The target was a DUF2750 domain-containing protein from the Alteromonadaceae. Its binding site combined a helix, a short stretch of strand and neighbouring loops, with many acidic residues alongside a group of hydrophobic ones. The binder was a nanobody (VHH).

Target sequence: MSTTPQDRHSLLAQNPEQRSAYLLTALVENKIIWTLVDDDGAMILTTDEEDCIPVWPDEIFAMDWVNDEWSHCRAHSISLDEWQQRWLPGLEEDEIQIALFPLPAEEGLIMAPSEMAEKLGR

Starting nanobody sequence: QLQLVESGGGLVQAGGSMRLSCAASGSNSNSRMGWHRQAPGKQRELVAAISSRRTYYDDSVKGRFTISRDNTKNTVYLQMNSLKVEDTAVYYCARWFSFYDDGVYWGQGTQVTVSS

Folding the sequences together gives this model.
């Protein structure tokens, strides 16, 4: 359930593909995924190519982002059921991609909602 | 705190054109935004919506209305051409997420009246 200090250290050393695989497994096993919100809605990362929401397997990783310009944000948990039934279809409709397990200093993989739904449905 | 401010409404003759503007402040600009309208005695209906790069139009306005977004001003526009009397309504700017149930944020509305 909770990430241990040893697990945190190990995960932060992994590359984007390894962190994405960990997140997908953790989501299925723990039935929970984390993102960031503020009083006005979900926090969206904009790049030159796309808009995405960041997601993490544990609250502690989301909270690593809560600083400076994001200091008013908070971690928001989403059950696997809510993720599959509302978030993934809604992100697809809104044309928003998913950034899997990004770190403040290192980007995560970007995945389309339909691709993530397929991987979770196997 | 998100605020939506509409402008541009008024009276116009059938066949004419009008541009509505909606300035958003205190919010991320990447949320889905759009325009709804409510004619007298009718339910509020979605007219046009815009996300990152895709647009949606109700069949009744396709080819006549164009929605666009100016990210530098955090403003969404609705260009309405070839206006018909049936387009008479209060037009509301709105912001929502299809994935996060935070409700719909509404502007105060602006009256568009198309005269014959």
């Amino acid at each position: 359930m909770s990430t241990t200090p040893q697990d945190r250290h190990s995960l932060l050393a992994q590359n984007p593909e390894q962190r994405s695989a960990y997140l997908l497994t953790a989501l299925v096993e723990n039935k929970i995924i984390w993102t960031l919100v503020d009083d006005d809605g979900a926090m969206i990362l904009t790049t030159d190519e796309e808009d995405c929401i960041p997601v993490w397997p544990d609250e502690i990783f989301a909270m690593d982002w809560v600083n400076d310009e994001w200091s008013h944000c908070r971690a928001h948990s989403i059950s696997l059921d809510e993720w599959q039934q509302r978030w993934l279809p809604g992100l697809e409709e809104d044309e928003i991609q998913i950034a899997l397990f990004p770190l403040p200093a290192e980007e995560g993989l970007i995945m389309a909602p339909s691709e993530m739904a397929e991987k979770l449905g196997r | 705190q998100l605020q939506l401010v509409e402008s541009g409404g008024g009276l116009v003759q059938a066949g004419g054109s009008m541009r509505l503007s909606c300035a958003a402040s205190g919010s991320n600009s990447n949320s889905r935004m759009g325009w709804h309208r409510q004619a007298p005695g009718k339910q509020r209906e979605l007219v046009a919506a815009i996300s990152s790069r895709r647009t949606y139009y109700d069949d009744s306005v396709k080819g006549r209305f164009t929605i666009s977004r100016d990210n530098t001003k955090n403003t969404v526009y609705l260009q309405m051409n070839s206006l018909k009397v049936e387009d008479t309504a209060v037009y509301y700017c709105a912001r929502w997420f299809s994935f996060y149930d935070d409700g719909v944020y509404w502007g105060q509305g602006t009256q568009v009246t198309v005269s014959s």

All structures and effects on binding described here were computed, and none was measured experimentally. Residues are numbered sequentially along each chain, not by an antibody scheme. Each candidate was made from and compared with the current lead, initially the starting nanobody.

## Candidate 1

Mutating Ser51 to Phe in CDR2 made predicted binding weaker. The serine had rested against target Asp94 and hydrogen-bonded to Glu95, whereas the phenylalanine only grazed Glu93 and Asp94. Binder Arg54 also lost its backbone hydrogen bond to target Glu95, and new contacts elsewhere did not compensate. A bulky nonpolar ring probably suited this acidic stretch less well than a small hydroxyl, and Ser51 was retained.

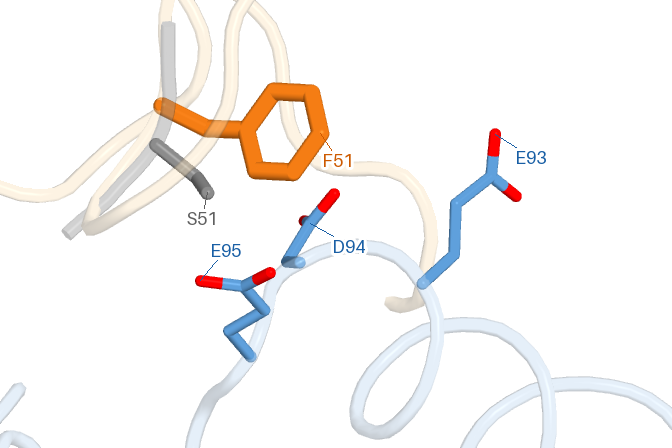
Ser51 to Phe, with the old side chain in gray, the new one in orange and target Glu93, Asp94 and Glu95 in blue. Throughout, dashed lines are the polar contacts of just the one model drawn; some don't hold up in repeat predictions, and the text doesn't count them.

## Candidate 2

Two CDR3 mutations, Ser98 to Trp and Tyr100 to Phe, were together predicted to be severely damaging. Ser98 had sat against target Gly90 and Glu93 and hydrogen-bonded to Asp94, while Tyr100 had contacted target Val37, Gly41, His76 and Trp87. The candidate could not be placed reliably on the target and was dropped. Tryptophan may have been too large to fit beside the helix, but its effect could not be separated from the loss of the tyrosine hydroxyl.

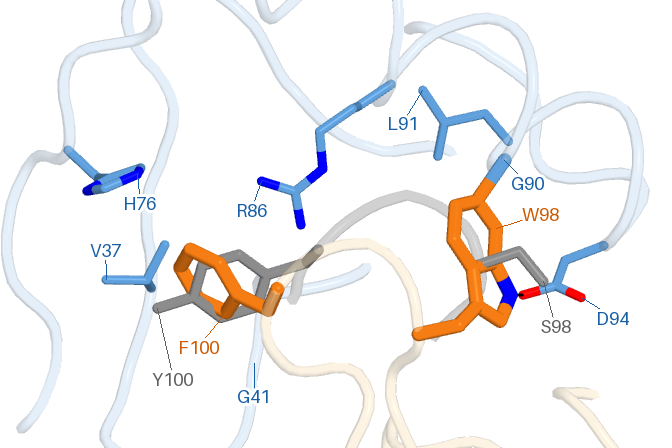
Ser98 to Trp and Tyr100 to Phe, with target residues including Val37, His76, Gly90 and Asp94.

## Candidate 3

With Ser31 to Val in CDR1, the modelled interaction got stronger. Serine had made only marginal contact with target Ile44, but valine nestled against both Ile44 and Ile96, suggesting that its branched hydrocarbon filled an underused hydrophobic space. Binder Ser51 and Ser52 also gained packing against target Glu95, and binder Asp101 formed a salt bridge with target Arg86. This candidate became the current lead.

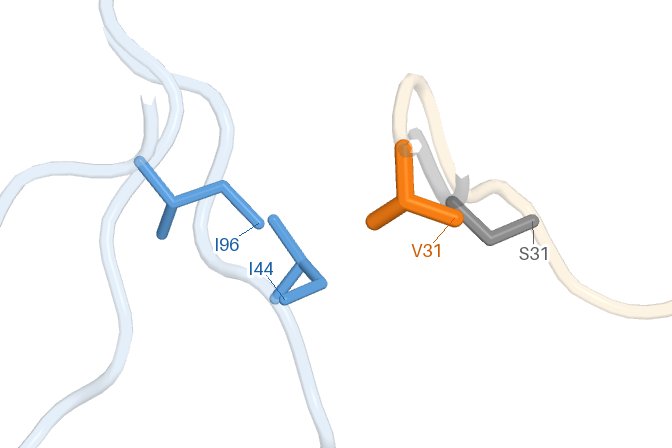
Ser31 to Val, with target Ile44 and Ile96.

## Candidate 4

Combining Phe97 to His with Ser98 to Arg in CDR3 made predicted binding much weaker. Phe97 had covered target Gly41, Ala42 and Ile44, whereas histidine merely brushed Asp40. The nanobody shifted, and Arg98 took over the surface that Phe97 had occupied, giving up the serine's hydrogen bonds to target Asp94. Binder Val31 also lost contact with target Ile96. The pair appeared to displace CDR3, although neither mutation could be blamed alone, and neither was kept.

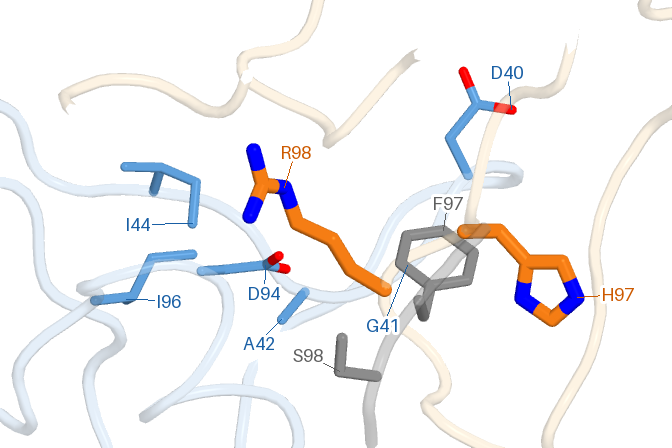
Phe97 to His and Ser98 to Arg, with the old binder laid onto the new pose near target Asp40, Gly41, Ala42, Ile44 and Asp94.

## Candidate 5

The modelled interaction got far weaker when CDR3 carried both mutations of this candidate, Trp96 to Arg and Asp101 to Phe. Asp101 had formed a salt bridge with target Arg86, which phenylalanine cannot make. Trp96 had no consistent target contact, though it may have supported the loop's shape. No dependable binding orientation emerged to distinguish these explanations, and the current lead was unchanged.

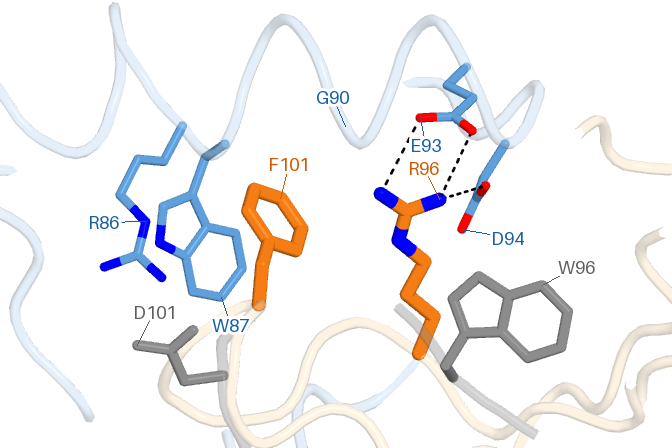
Trp96 to Arg and Asp101 to Phe, with target Arg86, Trp87, Gly90, Glu93 and Asp94.

## Candidate 6

Val31 to Trp was predicted to be damaging. The tryptophan kept valine's contacts with target Ile44 and Ile96 and also reached Asp51. New hydrogen bonds appeared elsewhere, but binder Arg32 lost its salt bridge to target Glu93 and binder Ser51 its hydrogen bond to target Glu95. The large ring seemed to fit only by disturbing these polar contacts, and Val31 stayed.

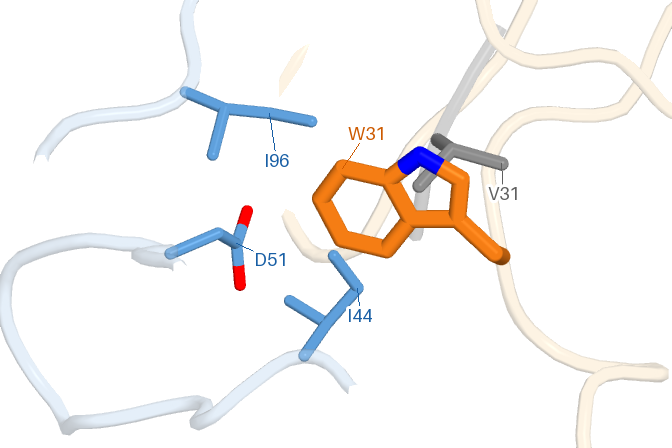
Val31 to Trp, with target Ile44, Asp51 and Ile96.

## Candidate 7

Changing Phe99 to Ile in CDR3 left predicted binding much weaker. The phenylalanine had lain among target Ala42, Ile53, Trp87, Gly90, Leu91, Asp94 and Ile96, with its backbone hydrogen-bonded to Trp87. The isoleucine candidate gave no reliable complex and was set aside. Hydrophobicity alone was apparently insufficient, perhaps because a shorter, branched side chain could not fill this largely nonpolar pocket as a flat ring did.

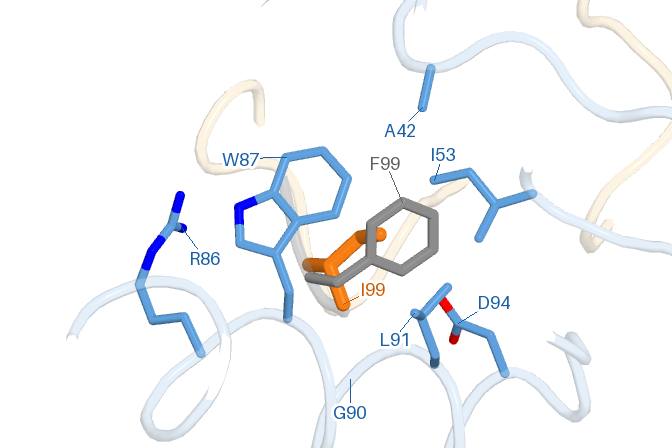
Phe99 to Ile, with target residues including Ala42, Ile53, Trp87 and Leu91.

## Candidate 8

Ser52 to Arg in CDR2 was predicted to be advantageous. Serine had contacted only target Glu95, through packing and a backbone hydrogen bond. Arginine preserved both, formed a salt bridge with target Asp51, lay against Glu50 and hydrogen-bonded to the backbones of Thr47 and Asp48. Its length and positive charge plausibly matched this acidic region. Binder Ser29 also gained hydrogen bonds to the target backbone at Ala42 and Ile44. The current lead now carried Val31 and Arg52.

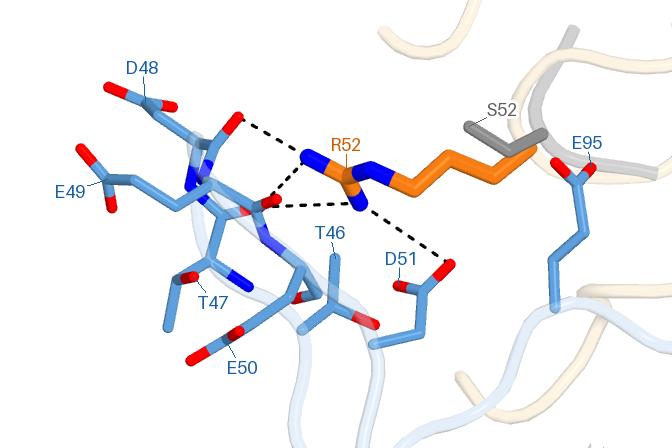
Ser52 to Arg, with target residues including Thr47, Asp48, Glu50, Asp51 and Glu95.

## Candidate 9

After mutation of Phe99 to Pro, the modelled interaction got far weaker. The aromatic ring had been seated among target Ala42, Trp87, Leu91 and Ile96, and without it the nanobody's position was uncertain. Proline offers much less surface, restricts the backbone and lacks an amide hydrogen, so it may have both emptied the pocket and distorted CDR3. The mutation was discarded.

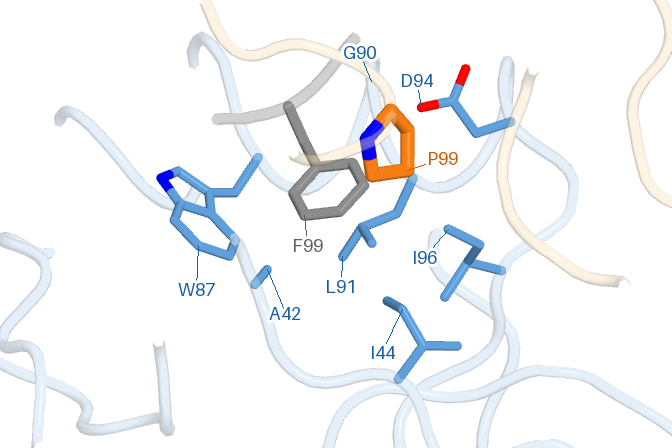
Phe99 to Pro, with the variant laid onto the earlier design's pose near target Ala42, Trp87, Leu91 and Ile96.

## Candidate 10

Phe97 to Arg together with Phe99 to Tyr was predicted to be highly damaging. Phe97 had lain over target Gly41, Ala42 and Ile44, next to the pocket holding binder Phe99. No trustworthy arrangement was obtained for the new side chains. Both mutations brought polar groups to mostly nonpolar surfaces, a likely cost, but their shares were unresolved and both phenylalanines were kept.

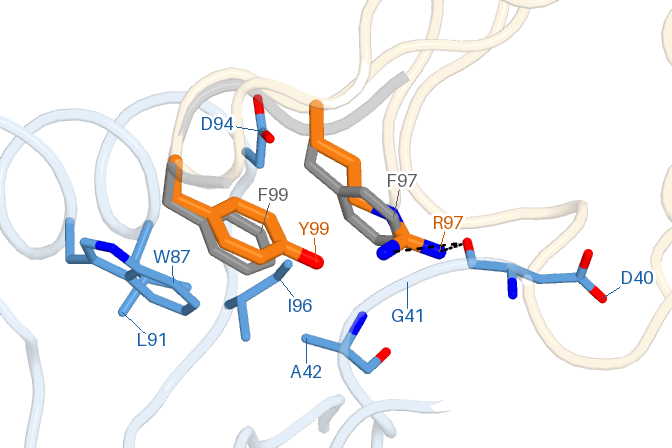
Phe97 to Arg and Phe99 to Tyr, with target residues including Gly41, Ala42, Trp87 and Leu91.

## Candidate 11

With Phe97 to Tyr, predicted binding was weaker. Tyrosine still contacted target Gly41 and Ala42 and added a hydrogen bond to the Ala42 backbone, but it no longer packed against Ile44. Binder Ser29 meanwhile lost its hydrogen bonds to target Ala42 and Ile44. The added hydroxyl appeared to cost more than it contributed, so the current lead kept Phe97.

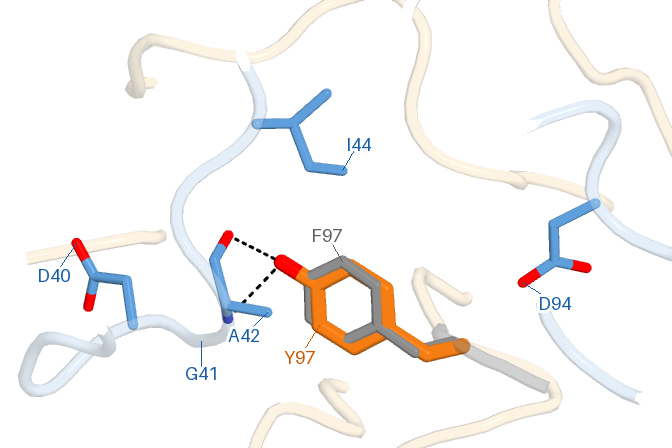
Phe97 to Tyr, with target Asp40, Gly41, Ala42, Ile44 and Asp94.

## Candidate 12

Arg95 to Leu in CDR3 made the modelled interaction much weaker. Arginine had donated a hydrogen bond to the backbone of target Asp40, whereas leucine made no persistent target contact. In CDR1, Ser29 lost its hold on target Ile44 and Val31 its contact with target Asp51, although Ser27 gained a hydrogen bond to target Asp38. The size of the effect suggested that Arg95 also supplied useful charge or helped position the loops, and it was retained.

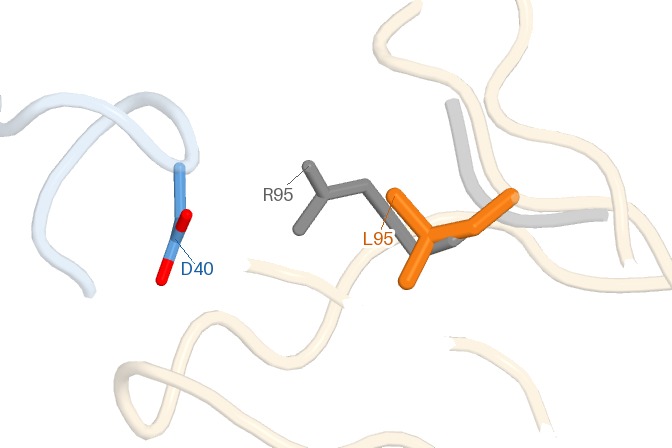
Arg95 to Leu, with target Asp40.

## Candidate 13

When Tyr100 to Thr was paired with Tyr105 to Ala in CDR3, predicted binding was stronger. Tyr100 had contacted target Val37, Gly41, Ala42, His76 and Trp87, while threonine only skimmed Arg86 and Trp87. Tyr105 had hydrogen-bonded to the backbone of target Asp39 and leaned on Asp40, and alanine replaced neither contact. These losses did not explain the improvement, which could not be assigned to either mutation alone. Both joined Val31 and Arg52 in the current lead.

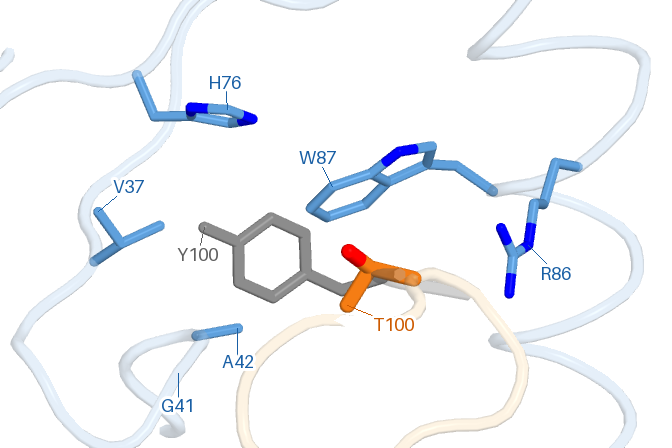
Tyr100 to Thr, with target Val37, Gly41, Ala42, His76, Arg86 and Trp87.

## Candidate 14

The combination of Ser98 to Arg and Phe99 to Tyr was predicted to be severely damaging. Ser98 had hydrogen-bonded to target Asp94 while Phe99 occupied the adjoining pocket, and the candidate had no well-defined placement. Arginine may have crowded the helix despite its complementary charge, or the tyrosine hydroxyl may have been costly to bury. Neither mutation was tested alone, and neither was carried forward.

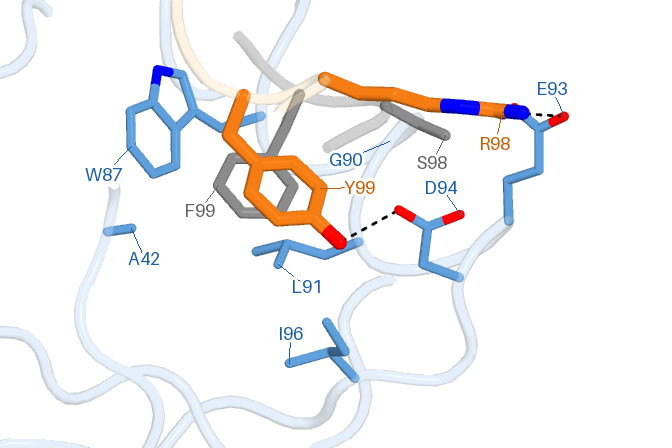
Ser98 to Arg and Phe99 to Tyr, with target residues including Trp87, Gly90, Leu91 and Asp94.

## Candidate 15

Phe99 to Trp gave far weaker predicted binding. The phenylalanine had fitted against target Ala42, Trp87, Gly90, Leu91 and Ile96, but the larger ring system yielded no credible complex. Taken with the isoleucine and proline results, this suggested that the pocket selected for size and shape as well as hydrophobicity. Phe99 remained in place.

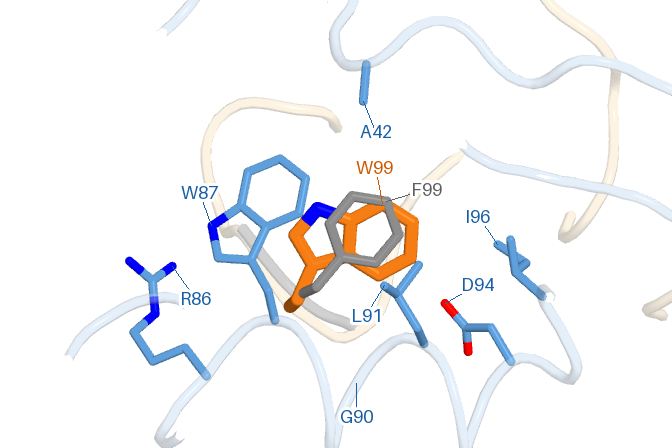
Phe99 to Trp, with target residues including Ala42, Trp87, Leu91 and Ile96.

## Candidate 16

With Arg32 to Leu in CDR1, the modelled interaction got much weaker. Arginine had formed salt bridges with target Glu93 and Asp94 and a hydrogen bond to the Glu93 backbone. Leucine instead touched target Ile96, the nanobody moved, and binder Ser29 lost its bonds to target Ala42 and Ile44. New contacts from CDR3 did not compensate. Arg32 probably anchored the binder at the acidic end of the helix, and it was kept.

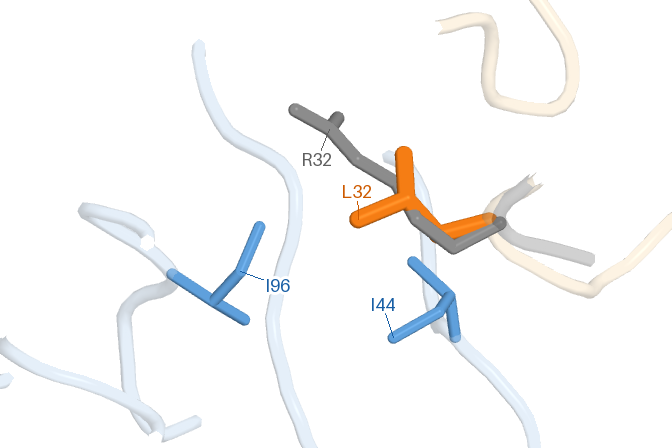
Arg32 to Leu, with the old binder laid onto the new pose near target Ile44 and Ile96.

## Candidate 17

Mutating Arg52 to Leu was predicted to be damaging. Leucine kept the packing and backbone hydrogen bond with target Glu95, as serine had, but lost the contacts with Thr47, Asp48, Glu50 and Asp51. The hydrogen bonds from binder Ser29 to target Ala42 and Ile44 also disappeared. Arginine's benefit therefore seemed to lie in its charge, reach and hydrogen bonding more than in bulk, and the current lead stood.

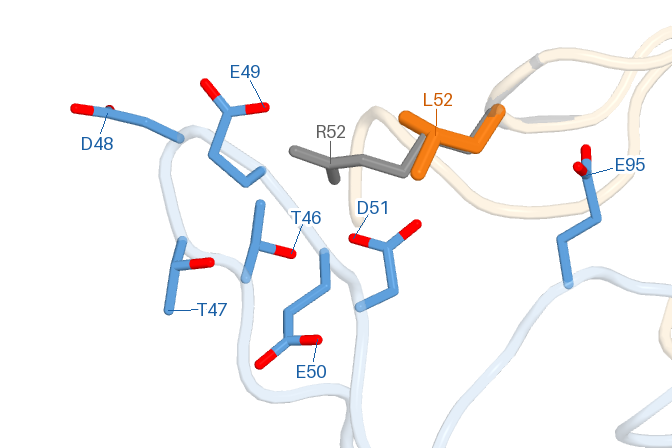
Arg52 to Leu, with target residues including Thr47, Asp48, Glu50, Asp51 and Glu95.

## Final design and target preferences

Candidate 13 was the best design overall, carrying Ser31 to Val, Ser52 to Arg, Tyr100 to Thr and Tyr105 to Ala. Its predicted binding was much stronger than that of the starting nanobody, and its interface was modelled with confidence.

Final nanobody sequence: QLQLVESGGGLVQAGGSMRLSCAASGSNSNVRMGWHRQAPGKQRELVAAISRRRTYYDDSVKGRFTISRDNTKNTVYLQMNSLKVEDTAVYYCARWFSFTDDGVAWGQGTQVTVSS

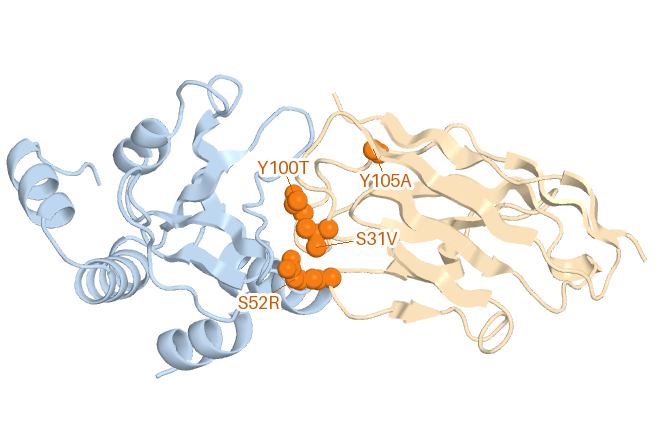
The whole final complex, with the target in pale blue, the binder in pale orange and the side chains that differ from the start as orange spheres.

The predictions favored a closely fitted hydrophobic centre. Binder position 99 needed phenylalanine in the pocket formed by target Ala42, Trp87, Leu91 and Ile96. Phenylalanine was also preferred at position 97, over target Gly41, Ala42 and Ile44, and a compact valine at position 31, against target Ile44 and Ile96.

Around that centre, the predictions favored positive charge and hydrogen-bond donors: binder Arg32 for target Glu93 and Asp94, Arg52 for target Asp51 and the preceding loop, and Arg95 for the backbone of target Asp40. Binder Arg54 and Asp101 formed salt bridges with target Glu95 and Arg86, respectively, although their contributions were not isolated. A small polar serine suited position 51 and probably position 98, which was changed only in pairs. Threonine at 100 and alanine at 105 were favored jointly despite making less contact.

The changes to avoid, on these predictions, were leucine in place of the arginines at 32, 52 or 95, large aromatic residues at 31 or 51, an added hydroxyl at 97, and any of the tested replacements for Phe99.